The target was a uroporphyrinogen decarboxylase (URO-D) domain-containing protein from Chloroflexota, possibly just one domain of it: MISPTIFENFVAPYDADLIAAAHEAGQRIVYHTCGGMMPILETIAAMQPDAMETFTPKAMGGDVRLAEAKRRIGDKVCMIGSFDQFHNFMNCSEADTRAAVRRAFADAGEGGGFILSPSDHFFDADPTLIAAFADEARACVYN

The starting binder was a nanobody: QVQLQESGGGLVQAGGSLRLSCAASGNTRGIYVMGWYRQAPGKEREFVAAINNRDMTFYADSVKGRFTISRDNAKNTVYLQMNSLKPEDTAVYYCASYGRLYWGQGTQVTVSS

This is the structural model for those sequences.
Amino acid sequence: MISPTIFENFVAPYDADLIAAAHEAGQRIVYHTCGGMMPILETIAAMQPDAMETFTPKAMGGDVRLAEAKRRIGDKVCMIGSFDQFHNFMNCSEADTRAAVRRAFADAGEGGGFILSPSDHFFDADPTLIAAFADEARACVYN
Amino acid sequence: QVQLQESGGGLVQAGGSLRLSCAASGNTRGIYVMGWYRQAPGKEREFVAAINNRDMTFYADSVKGRFTISRDNAKNTVYLQMNSLKPEDTAVYYCASYGRLYWGQGTQVTVSS
């Protein structure tokens, strides 16, 4: 996890300039961070990337509380990610997978601007759970 | 080159108010965000508030509803109005810019209970 001081002194200045340059070139940009996001959410959002990712949950080693992140910055930047594919694409029931999808949309779906996505790559997923994820996500309705 | 000069810090009773100012001098071309960060002894620096070149404002949850960031483009100055101050707001407050990185020297805010 990068400290807020290290992020603010050494990372954010370059990222802000890169985002501005991308926009001047007519491009959209997704801002990716690894490690802790919660202390730096607003600093990133103020730079106005078109979206932020991956909002990695605690069960996968991140620090994100999705509903809190949505409340703090979700009306100002598109949010992508948050789904714990390690625990919900294998070794669980289809009902468990569907409940995890519904929880993510309950946490971040209101108002739109949220794209549910796995938080990392995966290989050993159960195809029926992936299908359940997709089916349940299509049933979730933004307000 | 840009220099950021903070002012307005001091000692205040809980429940009181202070207004911090951050005056930017020099060539401000390429600065897209101005903001305030704070650092209490023994803690990491934390975000307080920011305003960008589209006049969007951002606040840390701990200060939302109590602090207001604004700017005066004619004076190249950003303000932080701090109301309903609490002892946990005690910190050195730093002004910062992004697009081109500059930091002020910091101004002490002390809130007594």

The site was mostly helical. One stretch of the target ran from P4 to A20, another from E42 to the loop residue Q48, and a third from E68 to K76, also in a loop. Both chains are numbered sequentially, with no special antibody scheme. All structures and outcomes here were computed, and none was measured.

At the start, the nanobody's CDR1 and CDR3 loops lay against the target's A12, P13, A20 and A46, while CDR2 covered A45, A46, Q48 and K76. The framework took part too: binder Y37 hydrogen-bonded to target T43, binder R45 and W103 did the same with target N9, and binder D61 formed a salt bridge with target R71.

The first candidate, T57S/Y98Q, was far inferior to the starting design by the score, and the prediction could not place it reliably. In CDR2, T57 had made a backbone hydrogen bond to the target's K76, and in CDR3, Y98 had rested on the target's A12 and P13. A flexible, polar glutamine may cover that nonpolar patch poorly, but the pair could not show which change was responsible.

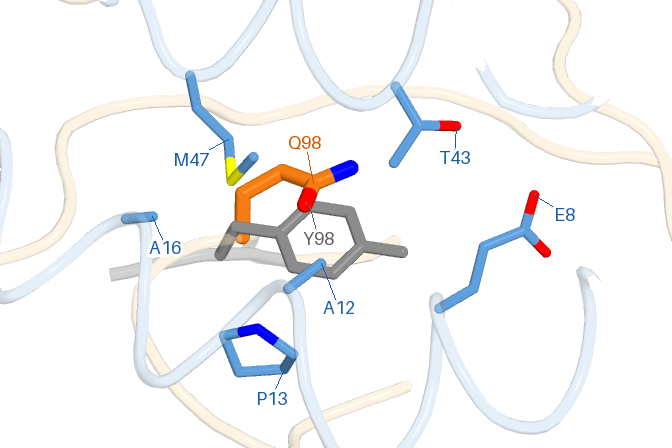
Y98Q near target A12, P13 and T43, with the old side chain in gray, the new one in orange and target residues in blue. These views use one predicted model apiece and draw its polar contacts as dashes; the text goes by what most predictions agree on, which may be fewer bonds.

R54K/L101P was computed to be favorable and became the best design so far. In CDR2, R54 had hydrogen-bonded to the target's Q48, which lysine only grazed. In CDR3, proline shifted the contacts of position 101 from the target's N9 and P13 to P13 and Y14. Binder Y32, V33 and Y98 also gained contacts with target D17, M47 and T43, respectively. A compact, rigid proline may have helped the loop settle, though neither change was tested alone.

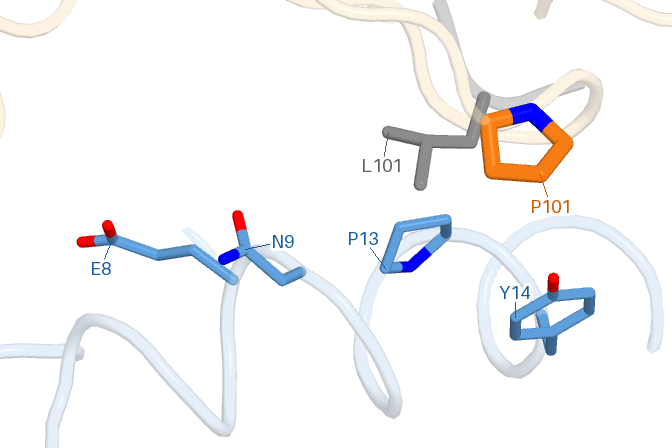
L101P beside target N9, P13 and Y14.

Y32W/T57S left the score about level and was not kept. Y32 in CDR1 had touched the target's D17 and A20; tryptophan added A16 and a hydrogen bond to D17. Serine at 57, meanwhile, lost the backbone bond to target K76 and kept only a faint contact. A gain and a loss may have canceled. Since T57S was tolerated here, Y98Q became the likelier culprit in the first candidate.

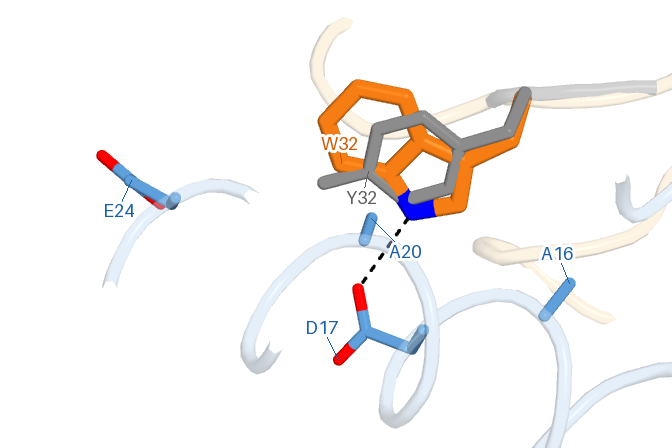
Y32W with target A16, D17 and A20.

Y98F proved superior by the score and was carried forward. Phenylalanine touched the same target residues as tyrosine had, A12, P13 and T43, so the contacts alone did not explain the gain. The two side chains differ only by a hydroxyl, and one reasonable inference is that this polar group was costly to bury against a largely nonpolar surface.

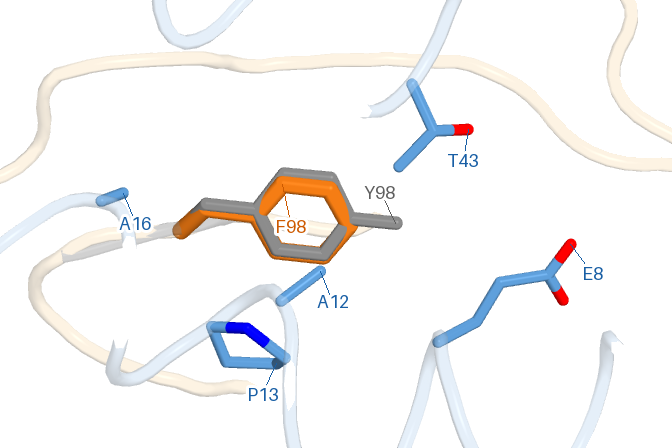
Y98F among target A12, P13, A16 and T43.

N52S was computed to be strongly unfavorable, yielding no dependable binding arrangement. The asparagine in CDR2 had hydrogen-bonded to the backbone of the target's A46. Serine can form such bonds too, but it is shorter and may have been unable to span the gap. The design kept N52.

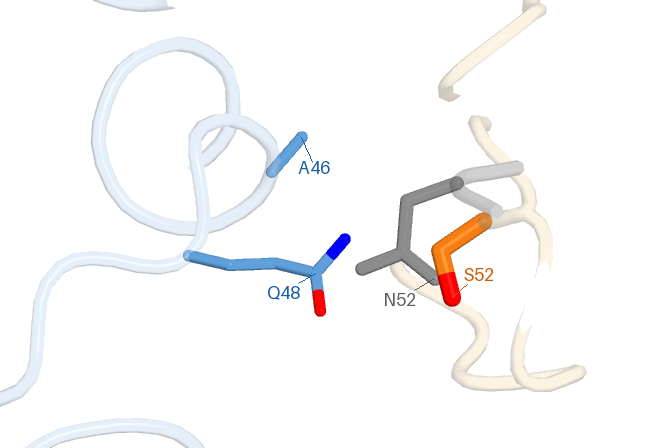
N52S next to target A46 and Q48.

With P101M, the candidate was inferior to the best design so far. Methionine reached the target's N9 and P13, as the original leucine had, and gave up proline's contact with Y14. The backbone hydrogen bond between binder G99 and target P13 also disappeared, suggesting that the longer side chain disturbed how CDR3 sat against the helix.

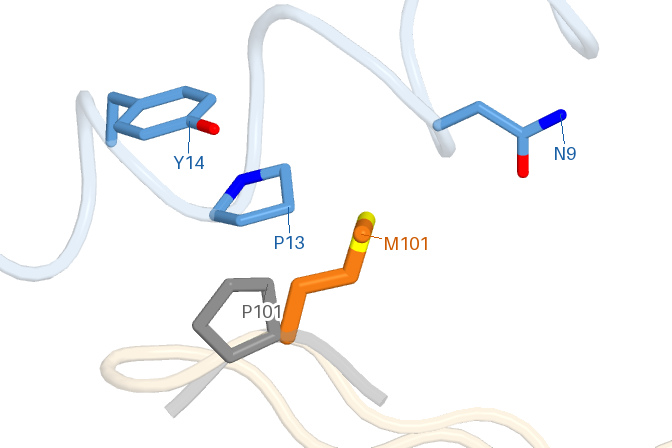
P101M alongside target N9, P13 and Y14.

F58L/P101M came out far inferior by the score, and its position on the target was uncertain. F58 in CDR2 had spread across the target's E42, A45, A46 and K76, while P101 had met P13 and Y14. Methionine alone had done less harm, which cast suspicion on F58L. Leucine is hydrophobic, but it lacks the broad, flat face that probably suited this surface.

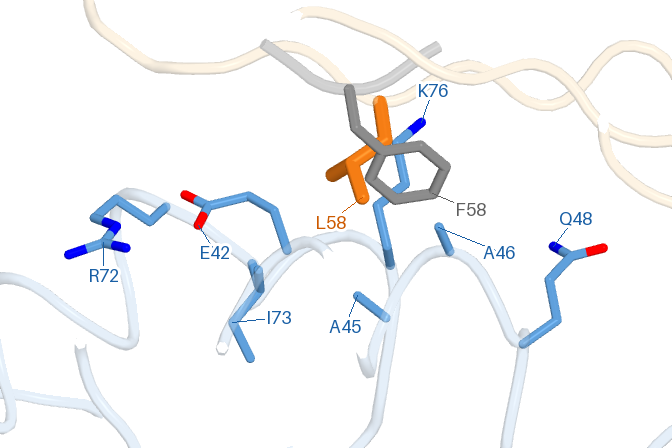
F58L with target E42, A45, A46 and K76.

The pair Y32R/F98W was computed to be unfavorable. Arginine replaced tyrosine's packing against the target's D17 with salt bridges to D17 and E24, and it touched A16 and A20. Tryptophan at 98 kept the target's P13 and T43 but lost A12. Elsewhere, binder V33 lost target M47 and binder D61 gained target R72. The new charge pairs did not make the combination worthwhile, perhaps because water competes well for exposed charges.

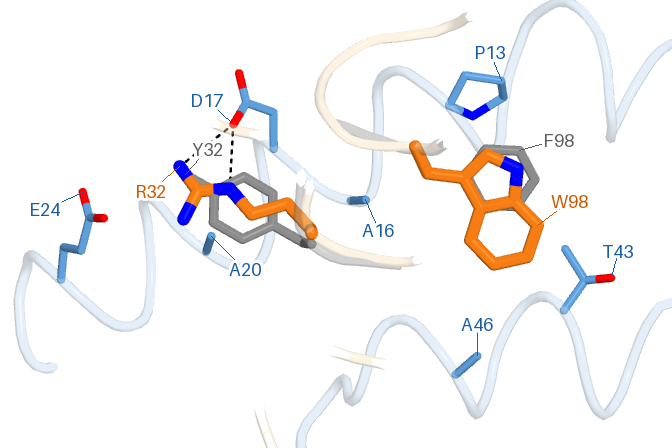
F98W and Y32R with target P13, D17, A20, E24 and T43.

Y59D/P101A made no real difference to the score and was set aside. Position 59 in CDR2 only brushed the target's E42, whether it held tyrosine or aspartate. Alanine at 101 preserved both of proline's contacts, with target P13 and Y14, and a close approach of like charges between binder K64 and target R71 went away. Small size might therefore matter more at 101 than proline's ring, although the paired change left that open.

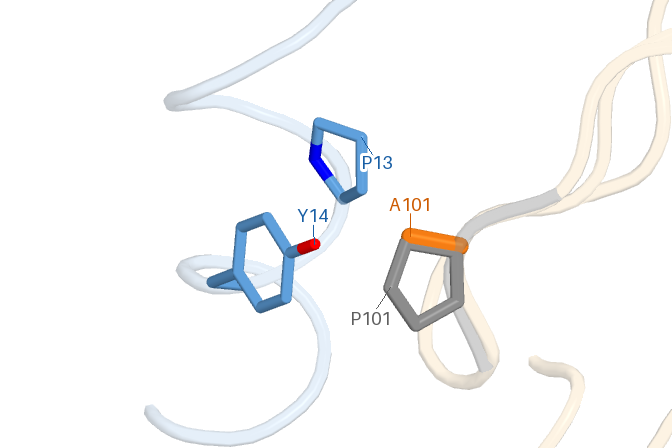
P101A beside target P13 and Y14.

F98I was computed to be roughly neutral, so phenylalanine stayed. Isoleucine touched only the target's T43, giving up A12 and P13, and binder R45 lost its salt bridge to target E8 and its hydrogen bond to N9. In exchange, binder G99 moved its backbone bond from target P13 to A16, while binder Y32 and R100 gained contacts with target A16 and D17, respectively. The interface seemed to accommodate a smaller hydrophobic residue by rearranging.

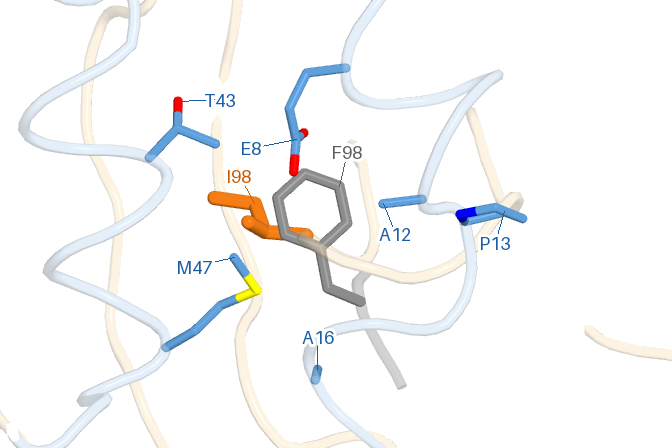
F98I among target A12, P13, A16 and T43.

On its own, F98W was inferior by the score. Tryptophan again held on to the target's P13 and T43 and lost A12, this time with none of the compensating contacts seen with isoleucine. Its double ring was probably too bulky to sit as phenylalanine did. This change could thus account for the earlier Y32R/F98W result without any harm from arginine.

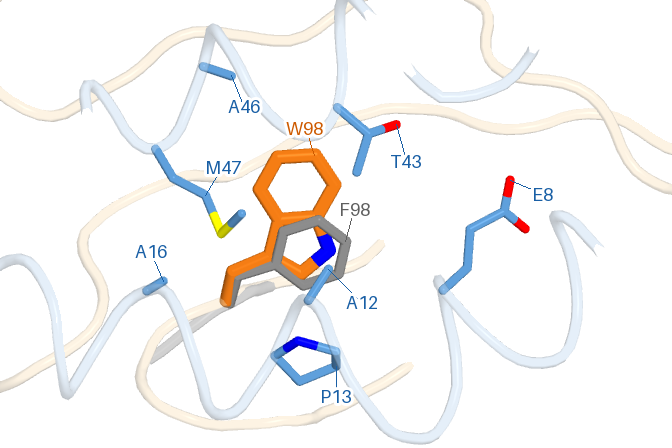
F98W among target A12, P13, T43 and A46.

For T57D/F58S, the computed effect was very unfavorable, and no trustworthy complex emerged. T57 had supplied the backbone bond to the target's K76, and F58 had covered E42, A45, A46 and K76. Aspartate might seem a good partner for that lysine, but serine removed most of the neighboring hydrophobic surface. The result echoed F58L/P101M, though either change could have contributed.

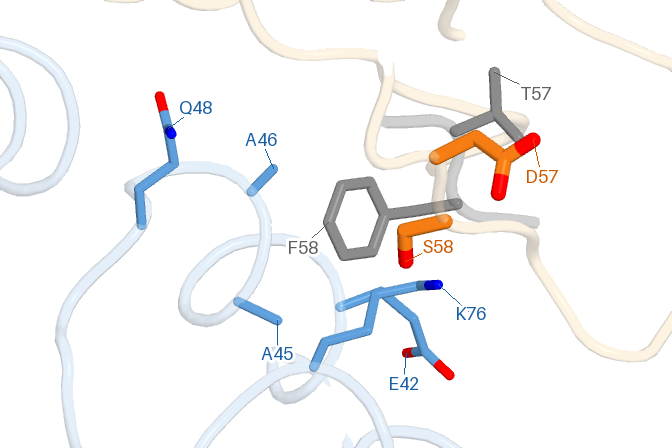
F58S and T57D with target E42, A45, A46 and K76.

V33L/M56Y was far inferior to the best design so far, and the prediction settled on no clear way for it to bind. V33 in CDR1 had fitted against the target's A46 and M47, and M56 in CDR2 had lain along Q48 and K76. Both replacements were larger, so crowding at either position was a plausible cause.

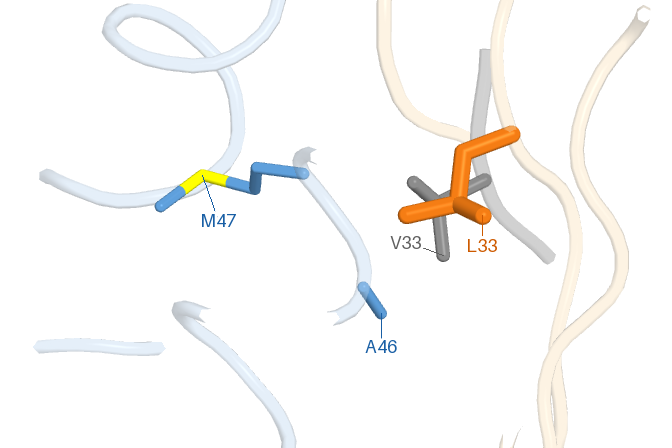
V33L next to target A46 and M47.

The single change P101I was computed to be unfavorable. Isoleucine retained proline's contacts with the target's P13 and Y14, and binder Y32 even gained target A16, so the contacts offered no explanation. A larger, branched side chain may have strained the loop in a spot where proline and alanine had fitted.

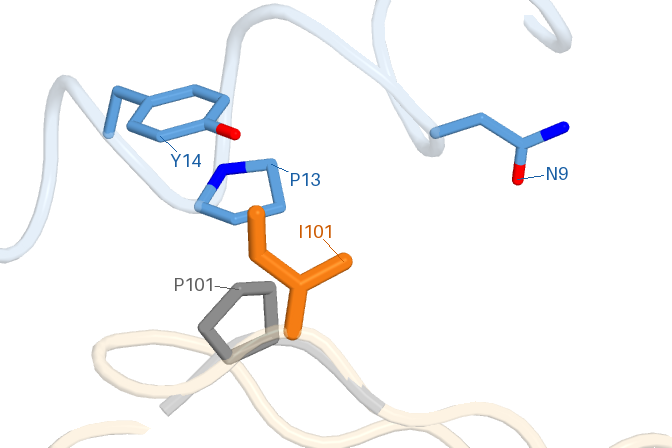
P101I alongside target N9, P13 and Y14.

By the score, T57L/G99F was greatly inferior, and its placement could not be trusted. Both original residues had bonded through their backbones, T57 to the target's K76 and G99 in CDR3 to P13. Glycine lets a loop approach a helix very closely, and a phenyl ring may have blocked that approach. Leucine at 57 could also have been at fault.

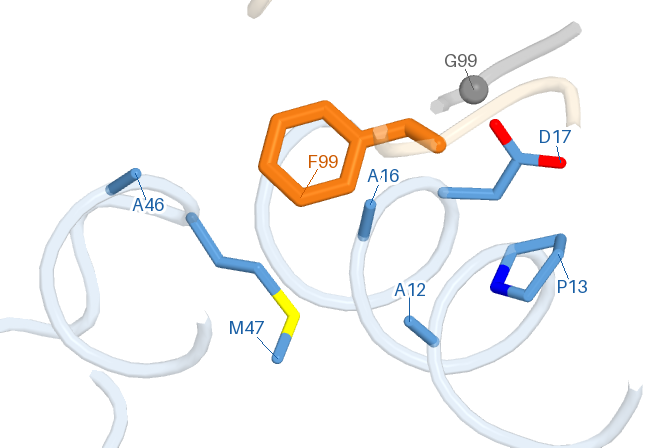
G99F near target A12, P13, A16 and D17.

P101F was computed to be unfavorable. The ring touched the target's P13 but not Y14. Binder G99 lost its backbone bond to target P13 and binder Y32 lost target D17, although binder D61 gained target R72. Methionine, isoleucine and phenylalanine had now each fallen short of proline, pointing to limited room at 101.

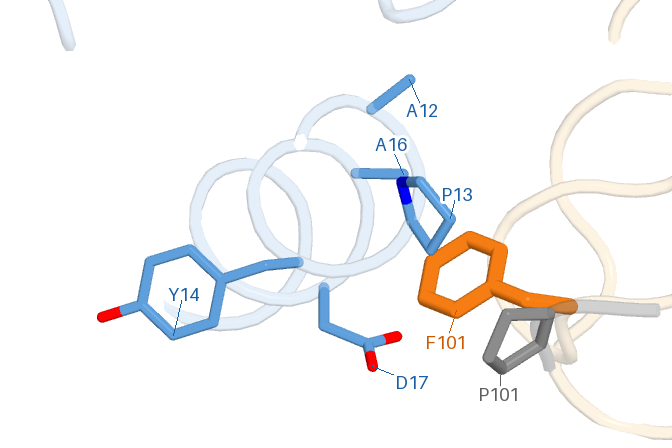
P101F with target A12, P13 and Y14.

R29S/Y32V was superior by the score and took over as the best design so far. Position 29 in CDR1 made no consistent contact with the target before or after. Valine at 32 exchanged tyrosine's contacts with the target's D17 and A20 for one with A16. A small nonpolar side chain may have let CDR1 sit more comfortably, but the contacts did not clearly explain the gain, and an indirect effect of R29S remained possible.

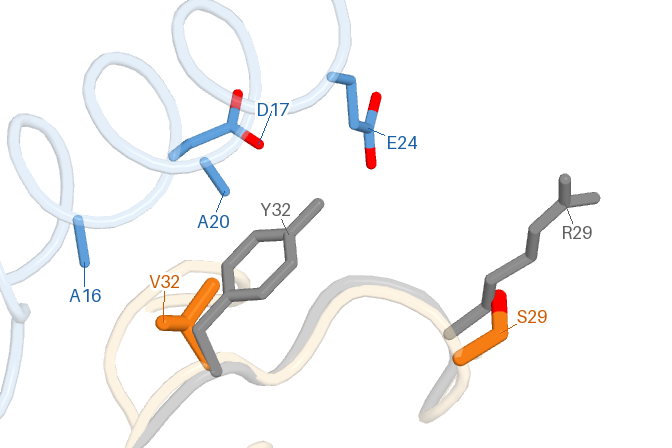
Y32V and R29S with target A16, D17, A20 and E24.

Y59F/R100G left the score essentially unchanged and was not adopted. Position 59 still only skimmed the target's E42. R100 in CDR3 had lacked a stable partner, whereas glycine there made backbone hydrogen bonds to the target's P13 and D17. However, binder G99 lost its own bond to target P13, binder F98 lost target T43, and binder W103 lost its bond to target N9. The new interactions appeared merely to replace old ones.

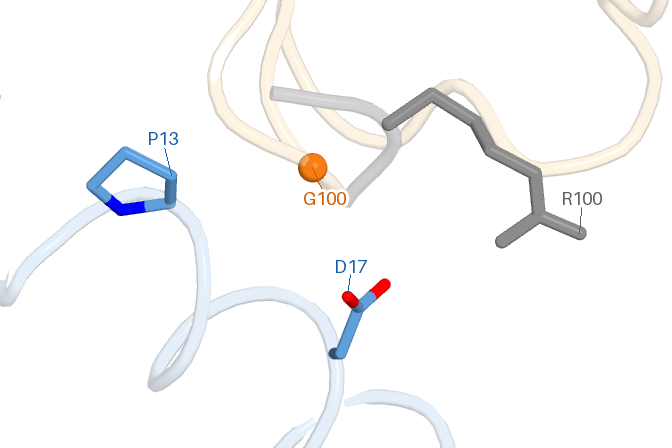
R100G beside target P13 and D17.

The best design overall was the R29S/Y32V candidate, which carried R29S/Y32V/R54K/Y98F/L101P relative to the start. It was far superior to the starting nanobody by the score, and its interface was predicted with confidence.

Its sequence was: QVQLQESGGGLVQAGGSLRLSCAASGNTSGIVVMGWYRQAPGKEREFVAAINNKDMTFYADSVKGRFTISRDNAKNTVYLQMNSLKPEDTAVYYCASFGRPYWGQGTQVTVSS

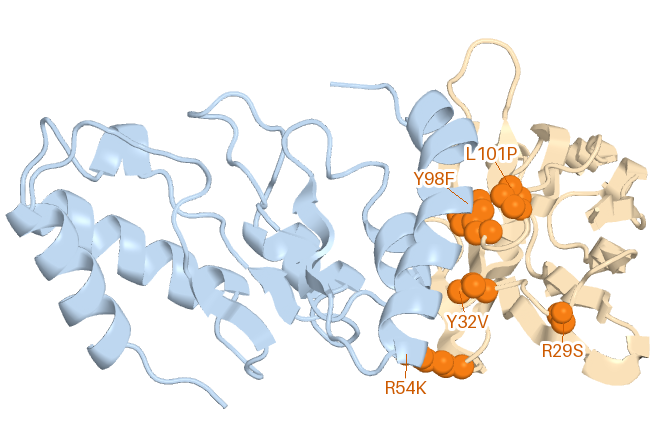
The whole final complex, with the target in pale blue, the binder in pale orange and the side chains that differ from the start as orange spheres.

Against this target, the predictions favored close-fitting, mostly nonpolar side chains, supported by hydrogen bonds to the target's backbone. In CDR3, the target's A12, P13 and T43 were best served by phenylalanine at 98, with isoleucine about equal and tyrosine and tryptophan behind. The target's P13 and Y14 suited a compact residue at 101, proline or perhaps alanine, over methionine, isoleucine or phenylalanine. Glycine at 99 bonded to target P13 through its backbone. In CDR1, the best design used valines at 32 and 33 to meet target A16, A46 and M47.

In CDR2, the predictions favored keeping asparagine at 52 for the backbone of target A46, and probably an aromatic ring at 58 for target A45, A46 and K76, with M56 and T57 alongside. Framework residues Y37, R45, F47, D61 and W103 were never varied, but they held the target's E8, N9, E42, T43 and R71. The clearest things to avoid were shortening N52 to serine and adding bulk at 98 or 101. Replacing F58 or enlarging V33, M56 or G99 also looked risky, on the weaker evidence of paired changes, and candidates that added polar bonds to target D17 brought no predicted net gain.